Interviewer: What is the target, and where does the binder sit?

Designer: It is a Mu-like prophage FluMu N-terminal domain-containing protein from Cohaesibacter. An 85-residue helical minibinder lies against a site made of helices and neighbouring loops. All structures and outcomes here are computed predictions, and none comes from an experiment.

Interviewer: The target sequence is: MPIKQISIVTSRTHWRAGMHFVQGKPKLLDLDKLSKEQINQLNDDQELLVKELDGVAELSNEPLARPESVAEVIAAIQVAALNMPSADFTKAGKPRVDELEKALGWKASSDEIEAALDQMTDEQKAQLAALIQG

The starting binder is: SDEEEVKEKIKAYIEKVKEAKSIQETIELAEAIKAVLESPEDLIELIIELRKLLKKTKDPKKKTLIAWLIAALRIQVFILRRKNN

Computed backbone of the complex, before any changes:
């Protein structure tokens, strides 16, 4: 199995997995020299952007990754929908899933989209209806 | 010194979101923040602090407002990163 290297860029200078990550200074690491615990810690850190240099799956800690909090998921969909152009909505008045994914940076389920739209206030629903009409 | 100014601004924004009473006030706060914090790194630092506040907050109305601010700032991070490509 070939040795994989990863490139890590941090959004904030900090320590993680026993290593110091500095803004503006990408760190190159040999994947086979990291423990499973270190790999898990790097994967869990939303401030680190980890890329494998040989095109293998990236460690996902992008700050635009799907939030763990339900409140954030709902809010993200509502904010994205209210900032989308009318062309990105279906005739039924729902955001097109592929355009919403571009706006969020992660894929929301149809159940999550429906819940987020249902939980909008009456004022937000009226604002959304106006945006859809153009 | 610039880093200390950013940290003080972040502390001030945390206190301002605690005072927000509506989604509209939260949107206005997000616009003010975007005008001041122009780097994705500074915005991410604020998002991290907002997530800490969100975890400690029990009032559903306040959770919604904090989550909306986080969502708005995450979109700005995405926009700023695309400009650097």
């Amino acid at each position: 199995m070939p040795i994989k290297q990863i490139s890590i860029v941090t959004s904030r200078t900090h320590w993680r997995a026993g290593m110091h990550f500095v803004q503006g200074k990408p760190k190159l690491l040999d994947l086979d020299k990291l423990s499973k615990e270190q790999i898990n810690q790097l994967n869990d850190d939303q401030e680190l952007l980890v890329k494998e240099l040989d095109g293998v799956a990236e460690l996902s800690n992008e700050p635009l990754a799907r939030p763990e909090s339900v409140a954030e998921v709902i809010a993200a969909i509502q904010v994205a929908a209210l900032n989308m152009p009318s062309a990105d909505f279906t005739k039924a008045g729902k955001p097109r899933v592929d355009e919403l994914e571009k706006a969020l940076g992660w894929k929301a389920s149809s159940d999550e989209i429906e819940a987020a739209l249902d939980q909008m206030t009456d004022e937000q629903k009226a604002q959304l209806a106006a945006l859809i009409q153009g | 010194s610039d880093e200390e100014e950013v940290k003080e601004k972040i502390k001030a924004y945390i206190e301002k979101v605690k005072e927000a009473k509506s989604i509209q006030e939260t949107i206005e706060l997000a616009e003010a923040i975007k005008a001041v914090l122009e780097s994705p790194e500074d915005l991410i630092e604020l998002i991290i602090e907002l997530r800490k506040l969100l975890k400690k907050t029990k009032d559903p109305k306040k959770k919604t407002l904090i989550a909306w601010l986080i969502a708005a700032l995450r979109i700005q991070v995405f926009i700023l990163r695309r400009k650097n490509n």

Would methionine in place of the binder's Arg74 count as affinity-maturing?

Designer: No, predicted affinity erodes sharply. Arg74, on helix 4, hydrogen-bonds to the backbone of the target's Pro63, Leu64 and Ala65. Methionine keeps the packing against Leu64 but cannot donate those bonds, and the binder shifts. That suggests arginine's polar tip helps anchor it to this loop. The starting binder remains the working design.

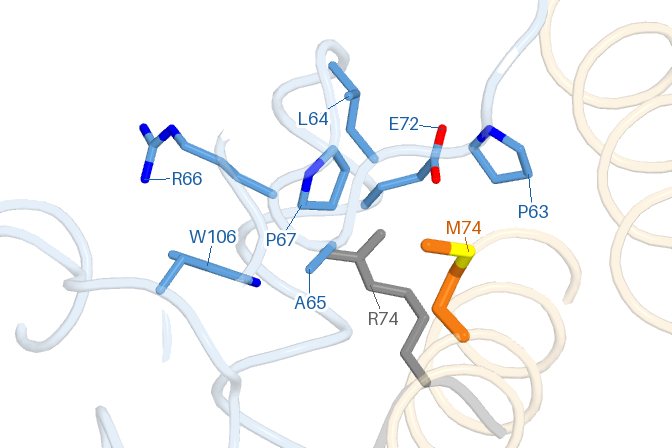
Methionine (orange) in place of binder Arg74 (gray), with target residues in blue, including Pro63, Leu64 and Ala65. The close-ups each come from a single predicted structure, whose polar contacts are dashed; the description keeps to bonds found in a majority of the models.

Interviewer: Glutamate in place of Ile44: good idea or bad for binding?

Designer: Bad idea; predicted binding drops. Ile44, on helix 3, rests against the target's Pro63. Glutamate finds no lasting contact, and the binder moves. A charged group is probably a poor partner for proline's nonpolar ring.

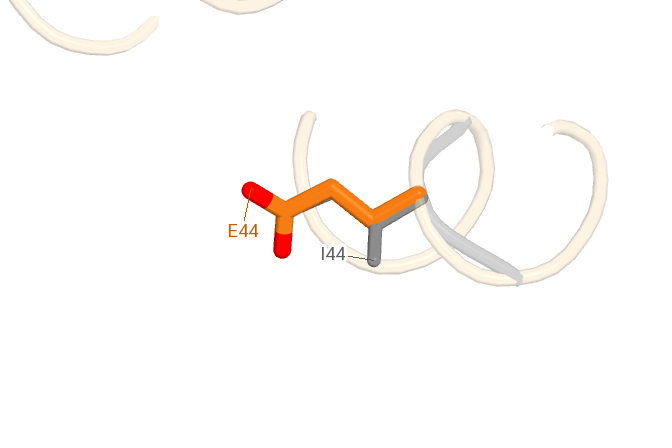
Glutamate in place of Ile44, with the earlier binder laid onto the mutant's pose.

Interviewer: How do methionine in place of Ile23 and glutamine in place of Arg51 together change affinity?

Designer: They are predicted to lower it greatly, leaving no reliable placement on the target. Ile23, on helix 2, touches the target's Gln124, while Arg51, on helix 3, forms a salt bridge with its Glu72. Neutral glutamine cannot keep that charge pair, a plausible cause, though the two edits aren't separated.

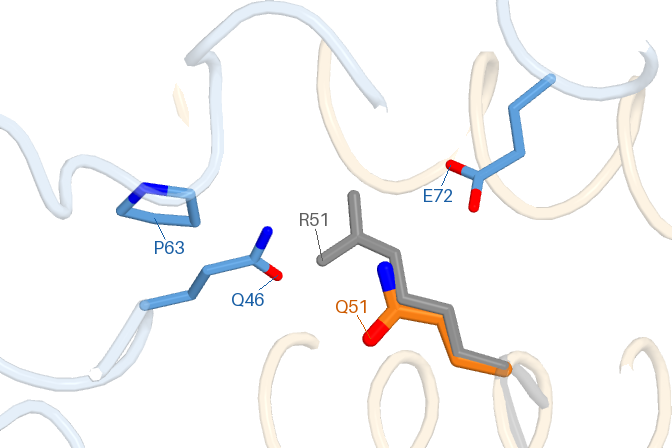
Glutamine in place of Arg51, overlaid on the earlier pose beside target Gln46, Pro63 and Glu72.

Interviewer: Is glycine in place of Ile48, with lysine in place of Arg74, neutral for binding?

Designer: No, it is predicted to be very detrimental, and the mutant has no convincing docked position. Ile48 makes no consistent target contact, but glycine could loosen helix 3. Lysine keeps the charge of Arg74 yet lacks the broad tip that bonds along the target's loop. Either edit could be responsible.

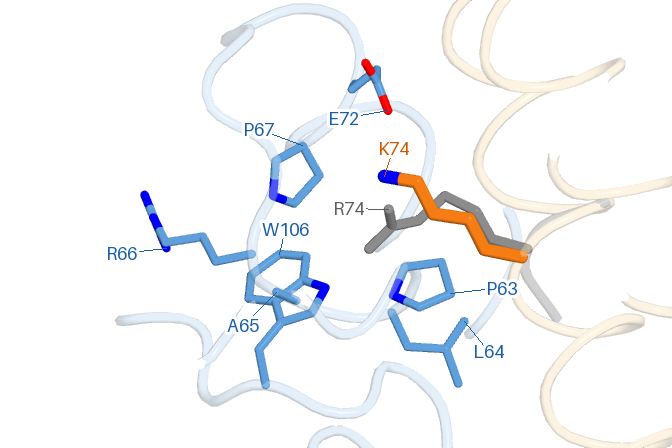
Lysine in place of Arg74, overlaid on the earlier pose near target Pro63, Leu64 and Ala65.

Interviewer: Tell me whether aspartate in place of Arg74 binds better or worse than the working design.

Designer: Far worse in the prediction, with no dependable binding mode. Aspartate is short and negative, so it probably cannot reach the target's loop, and it has no hydrogen to offer the backbone carbonyls there.

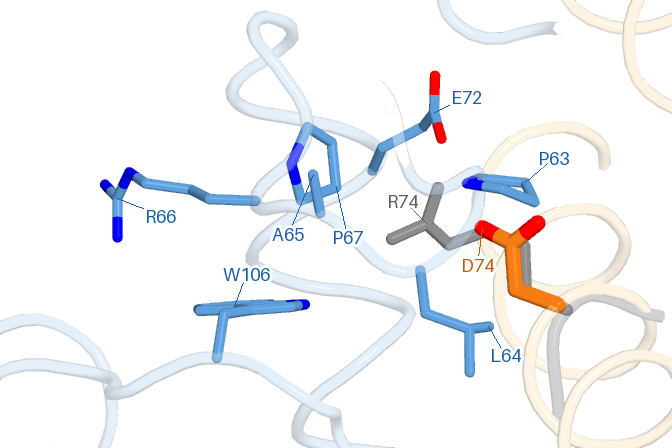
Aspartate in place of Arg74, overlaid on the earlier pose near target Pro63, Leu64, Ala65 and Glu72.

Interviewer: Would isoleucine in place of Ala71 mature affinity?

Designer: No, modelled affinity falls steeply, and the binder's placement becomes uncertain. The binder's Ala71, on helix 4, nestles against the target's Ala75, Ala76 and Val79. A methyl group lets the helices approach closely, whereas a bulky branched side chain probably holds them apart.

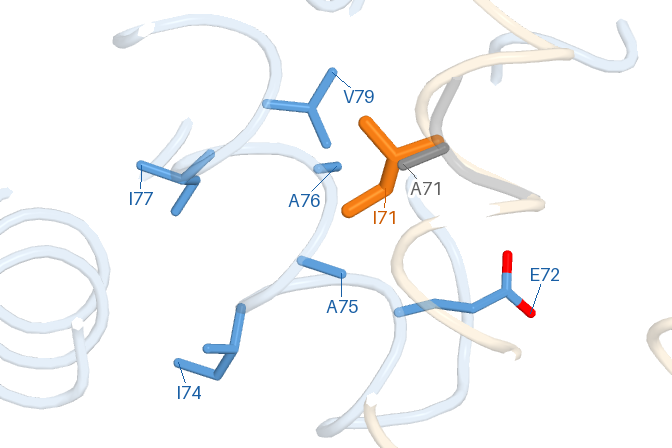
Isoleucine in place of binder Ala71, overlaid on the earlier pose near target Ala75, Ala76 and Val79.

Interviewer: Threonine in place of Ile23, plus isoleucine in place of Ala67: good idea or bad?

Designer: Bad idea; computed binding drops a long way, and no clear pose emerges. Threonine may weaken the contact with the target's Gln124. Ala67, on helix 4, lies against the target's Ala71 and Glu72, where isoleucine may be too large. This mutant alone can't apportion the loss.

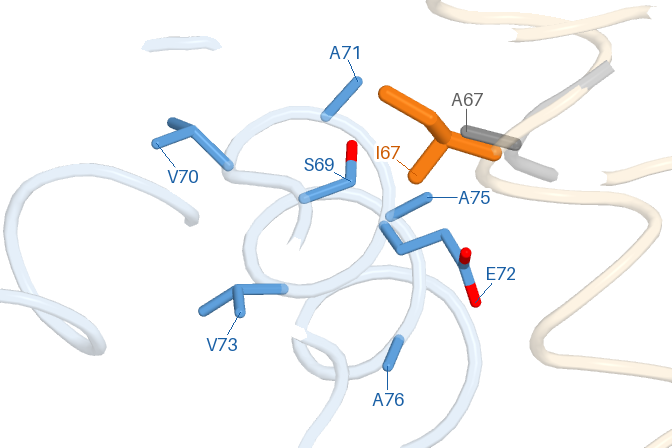
Isoleucine in place of Ala67, overlaid on the earlier pose near target Ala71, Glu72 and Ala75.

Interviewer: How does serine in place of Arg74 change affinity?

Designer: It is expected to lower it severely, again without a trustworthy pose. Serine can hydrogen-bond, but it seems much too short to reach the target's loop backbone or cover Leu64 as arginine does. The working design is still the starting binder.

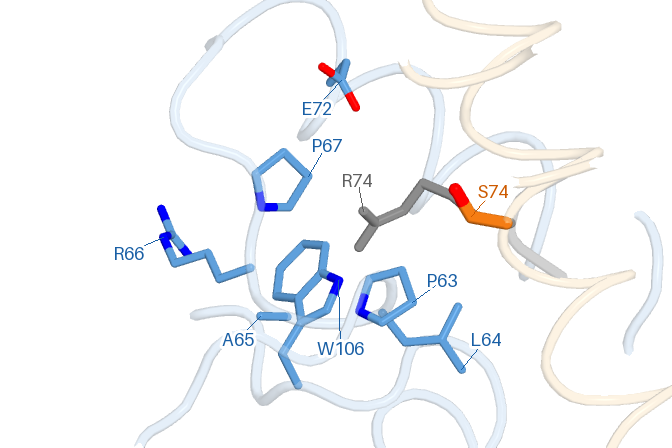
Serine in place of Arg74, overlaid on the earlier pose near target Pro63, Leu64 and Ala65.

Interviewer: Is threonine in place of Trp68 neutral as far as binding goes?

Designer: No, it is predicted to be beneficial, and this mutant becomes the working design. Trp68, on helix 4, lies across the target's Ala75, Gln78, Val79 and Leu82, with a hydrogen bond to Gln78. Threonine only grazes Ala75 and Val79, but the binder resettles, and Arg74 gains a hydrogen bond to the backbone of the target's Leu104. Despite its contacts, the large ring may have prevented a better overall fit.

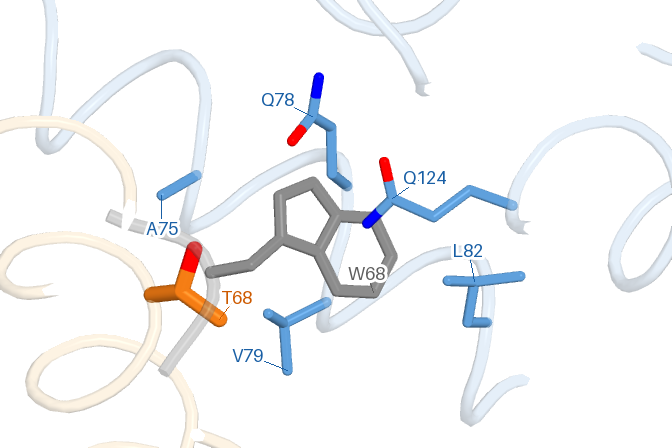
Threonine in place of Trp68, with target Ala75, Gln78, Val79 and Leu82.

Interviewer: Tell me whether alanine in place of both Val77 and Lys83 leaves binding better or worse.

Designer: Better, by prediction, and both helix 4 edits are carried forward. Position 77 touches the target's Leu64 before and after, while position 83 has no regular partner either way. The binder's Ile44 now also reaches Leu64, and Arg74 loses its bonds to the target's Pro63 and Ala65. Alanine generally favors helices, but the contacts don't clearly explain the gain, and neither edit can take sole credit.

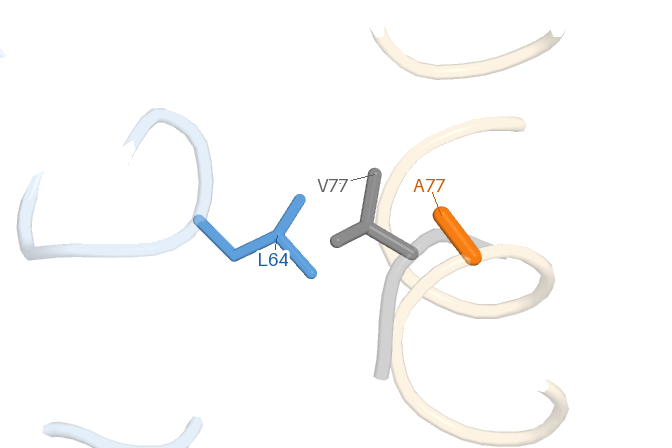
Alanine in place of Val77, with target Leu64.

Interviewer: Would leucine in place of Phe78 be considered affinity-maturing?

Designer: Yes, predicted affinity improves, so leucine joins the working design. Phe78, on helix 4, started against the target's Leu64 but by now rests on its Gly105. Leucine packs against Leu64 instead, and that side chain probably offers a better hydrophobic fit than glycine can.

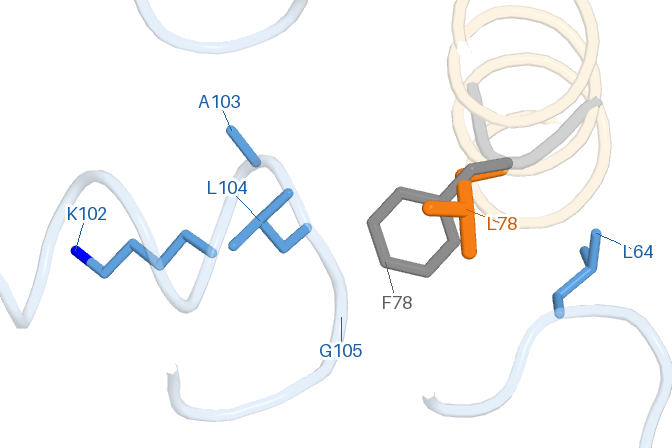
Leucine in place of Phe78, with target Leu64, Leu104 and Gly105.

Interviewer: Isoleucine in place of Ala67, now on its own: good idea or bad?

Designer: Bad idea; predicted binding drops heavily. Isoleucine still touches the target's Ala71 and Glu72, but the binder's Arg51 and Ile70 lose their packing against Glu72, and its own Ala71 leaves the target's Ala75. Ile48 gains contact with the target's Pro63, and Arg74 regains its bonds to Pro63 and Ala65, without making up the loss. The added bulk seems to pry the helices apart.

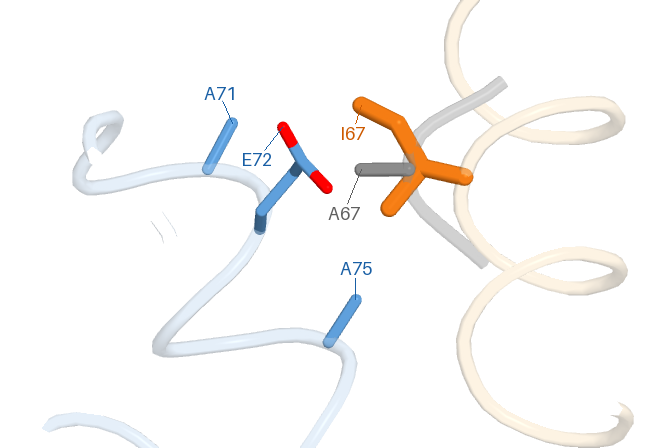
Isoleucine in place of Ala67, with target Ala71, Glu72 and Ala75.

Interviewer: How does asparagine in place of Ile47 change affinity?

Designer: It lowers computed affinity a great deal. Ile47, on helix 3, only brushes the target's Leu64. Asparagine holds no contact, the binder shifts, and its Ala77 comes away from Leu64. So light a contact hardly explains the drop; perhaps isoleucine also supports the binder's own helix packing.

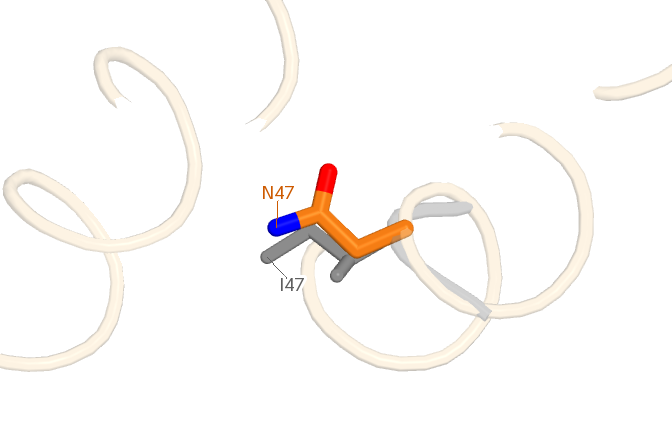
Asparagine in place of Ile47, with the earlier binder laid onto the mutant's pose.

Interviewer: Is tyrosine in place of Arg51 a neutral edit?

Designer: No, it is modelled as highly detrimental, with no credible docking. In the working design, Arg51 lies against the target's Glu72, forms a salt bridge with it and hydrogen-bonds to the Pro63 backbone. A rigid, uncharged ring probably cannot do those jobs. The earlier glutamine mutant is consistent with a need for charge here.

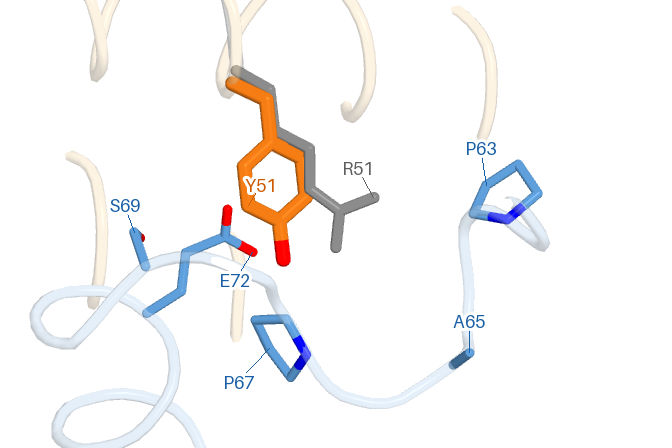
Tyrosine in place of Arg51, overlaid on the earlier pose near target Pro63 and Glu72.

Interviewer: Tell me whether valine in place of Ile75 binds better or worse than the working design.

Designer: Worse, according to the prediction. Ile75, on helix 4, meets the target's Val79 and Ala80. Valine, a carbon shorter, just skims Val79, so this patch appears to need reach as well as hydrophobicity.

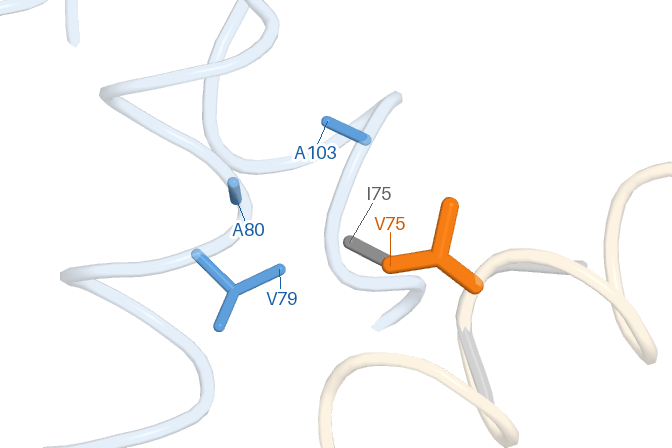
Valine in place of Ile75, with target Val79, Ala80 and Ala103.

Interviewer: Would glutamate in place of Ala67, with lysine in place of Arg81, mature affinity?

Designer: No, predicted affinity erodes badly. Glu67 touches the target's Ala71 but not Glu72, and Arg51 also stops packing against Glu72. Further along helix 4, Arg81 has no stable partner by this stage, whereas lysine hydrogen-bonds to the target's Asn61. The binder's Ile48, Arg74 and Leu78 also gain contacts with the target's Pro63, Ala65 and Leu104, respectively. I suspect bulk and negative charge beside Glu72 outweigh those gains, though the lysine could contribute to the loss.

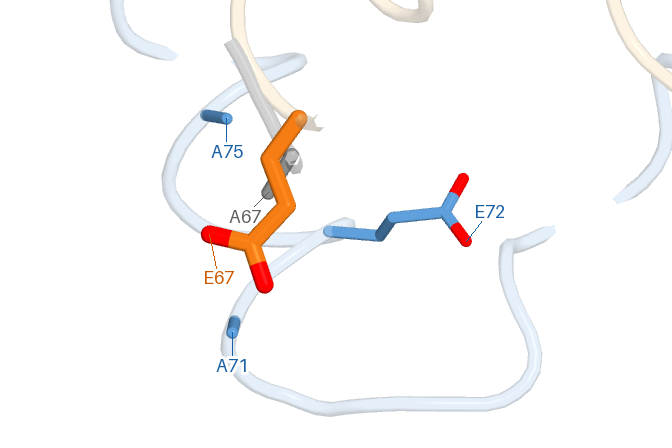
Glutamate in place of Ala67, with target Ala71, Glu72 and Ala75.

Interviewer: Which design comes out best overall?

Designer: The one with threonine in place of Trp68, alanine in place of Val77 and Lys83, and leucine in place of Phe78. It is predicted to bind far better than the start, with a confidently modelled interface.

Its sequence is: SDEEEVKEKIKAYIEKVKEAKSIQETIELAEAIKAVLESPEDLIELIIELRKLLKKTKDPKKKTLIATLIAALRIQALILRRANN

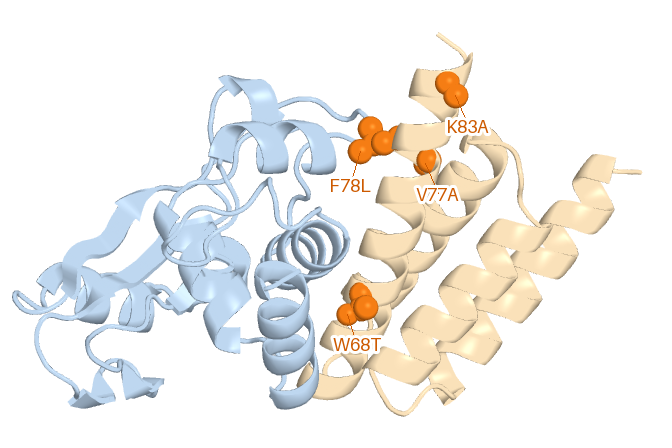
The final complex, with the target pale blue, the binder pale orange and side chains that differ from the start as orange spheres.

Interviewer: So what does this target want from a binder?

Designer: The predictions favor arginine at binder positions 51 and 74. Arg51 pairs with the target's Glu72 and bonds to the Pro63 backbone. Arg74 bonds to the backbone of the target's Leu64 and Leu104 and lies against Trp106. Around Leu64, they favor nonpolar side chains: the binder's Ile44, Ile47, Ala77 and Leu78. Facing the target's helix, they favor small residues at 67, 68 and 71, and isoleucine's reach at 75. The binder's Leu54 and Ile70 also touch Glu72, and its Arg82 bonds to the target's Lys102 backbone, though no mutant tests these.

They disfavor replacing Arg51 or Arg74, adding bulk at 67 or 71, putting polar side chains at 44 or 47, and shortening 75. Extra contacts alone don't ensure better predicted binding; a close fit between the helices seems to matter more.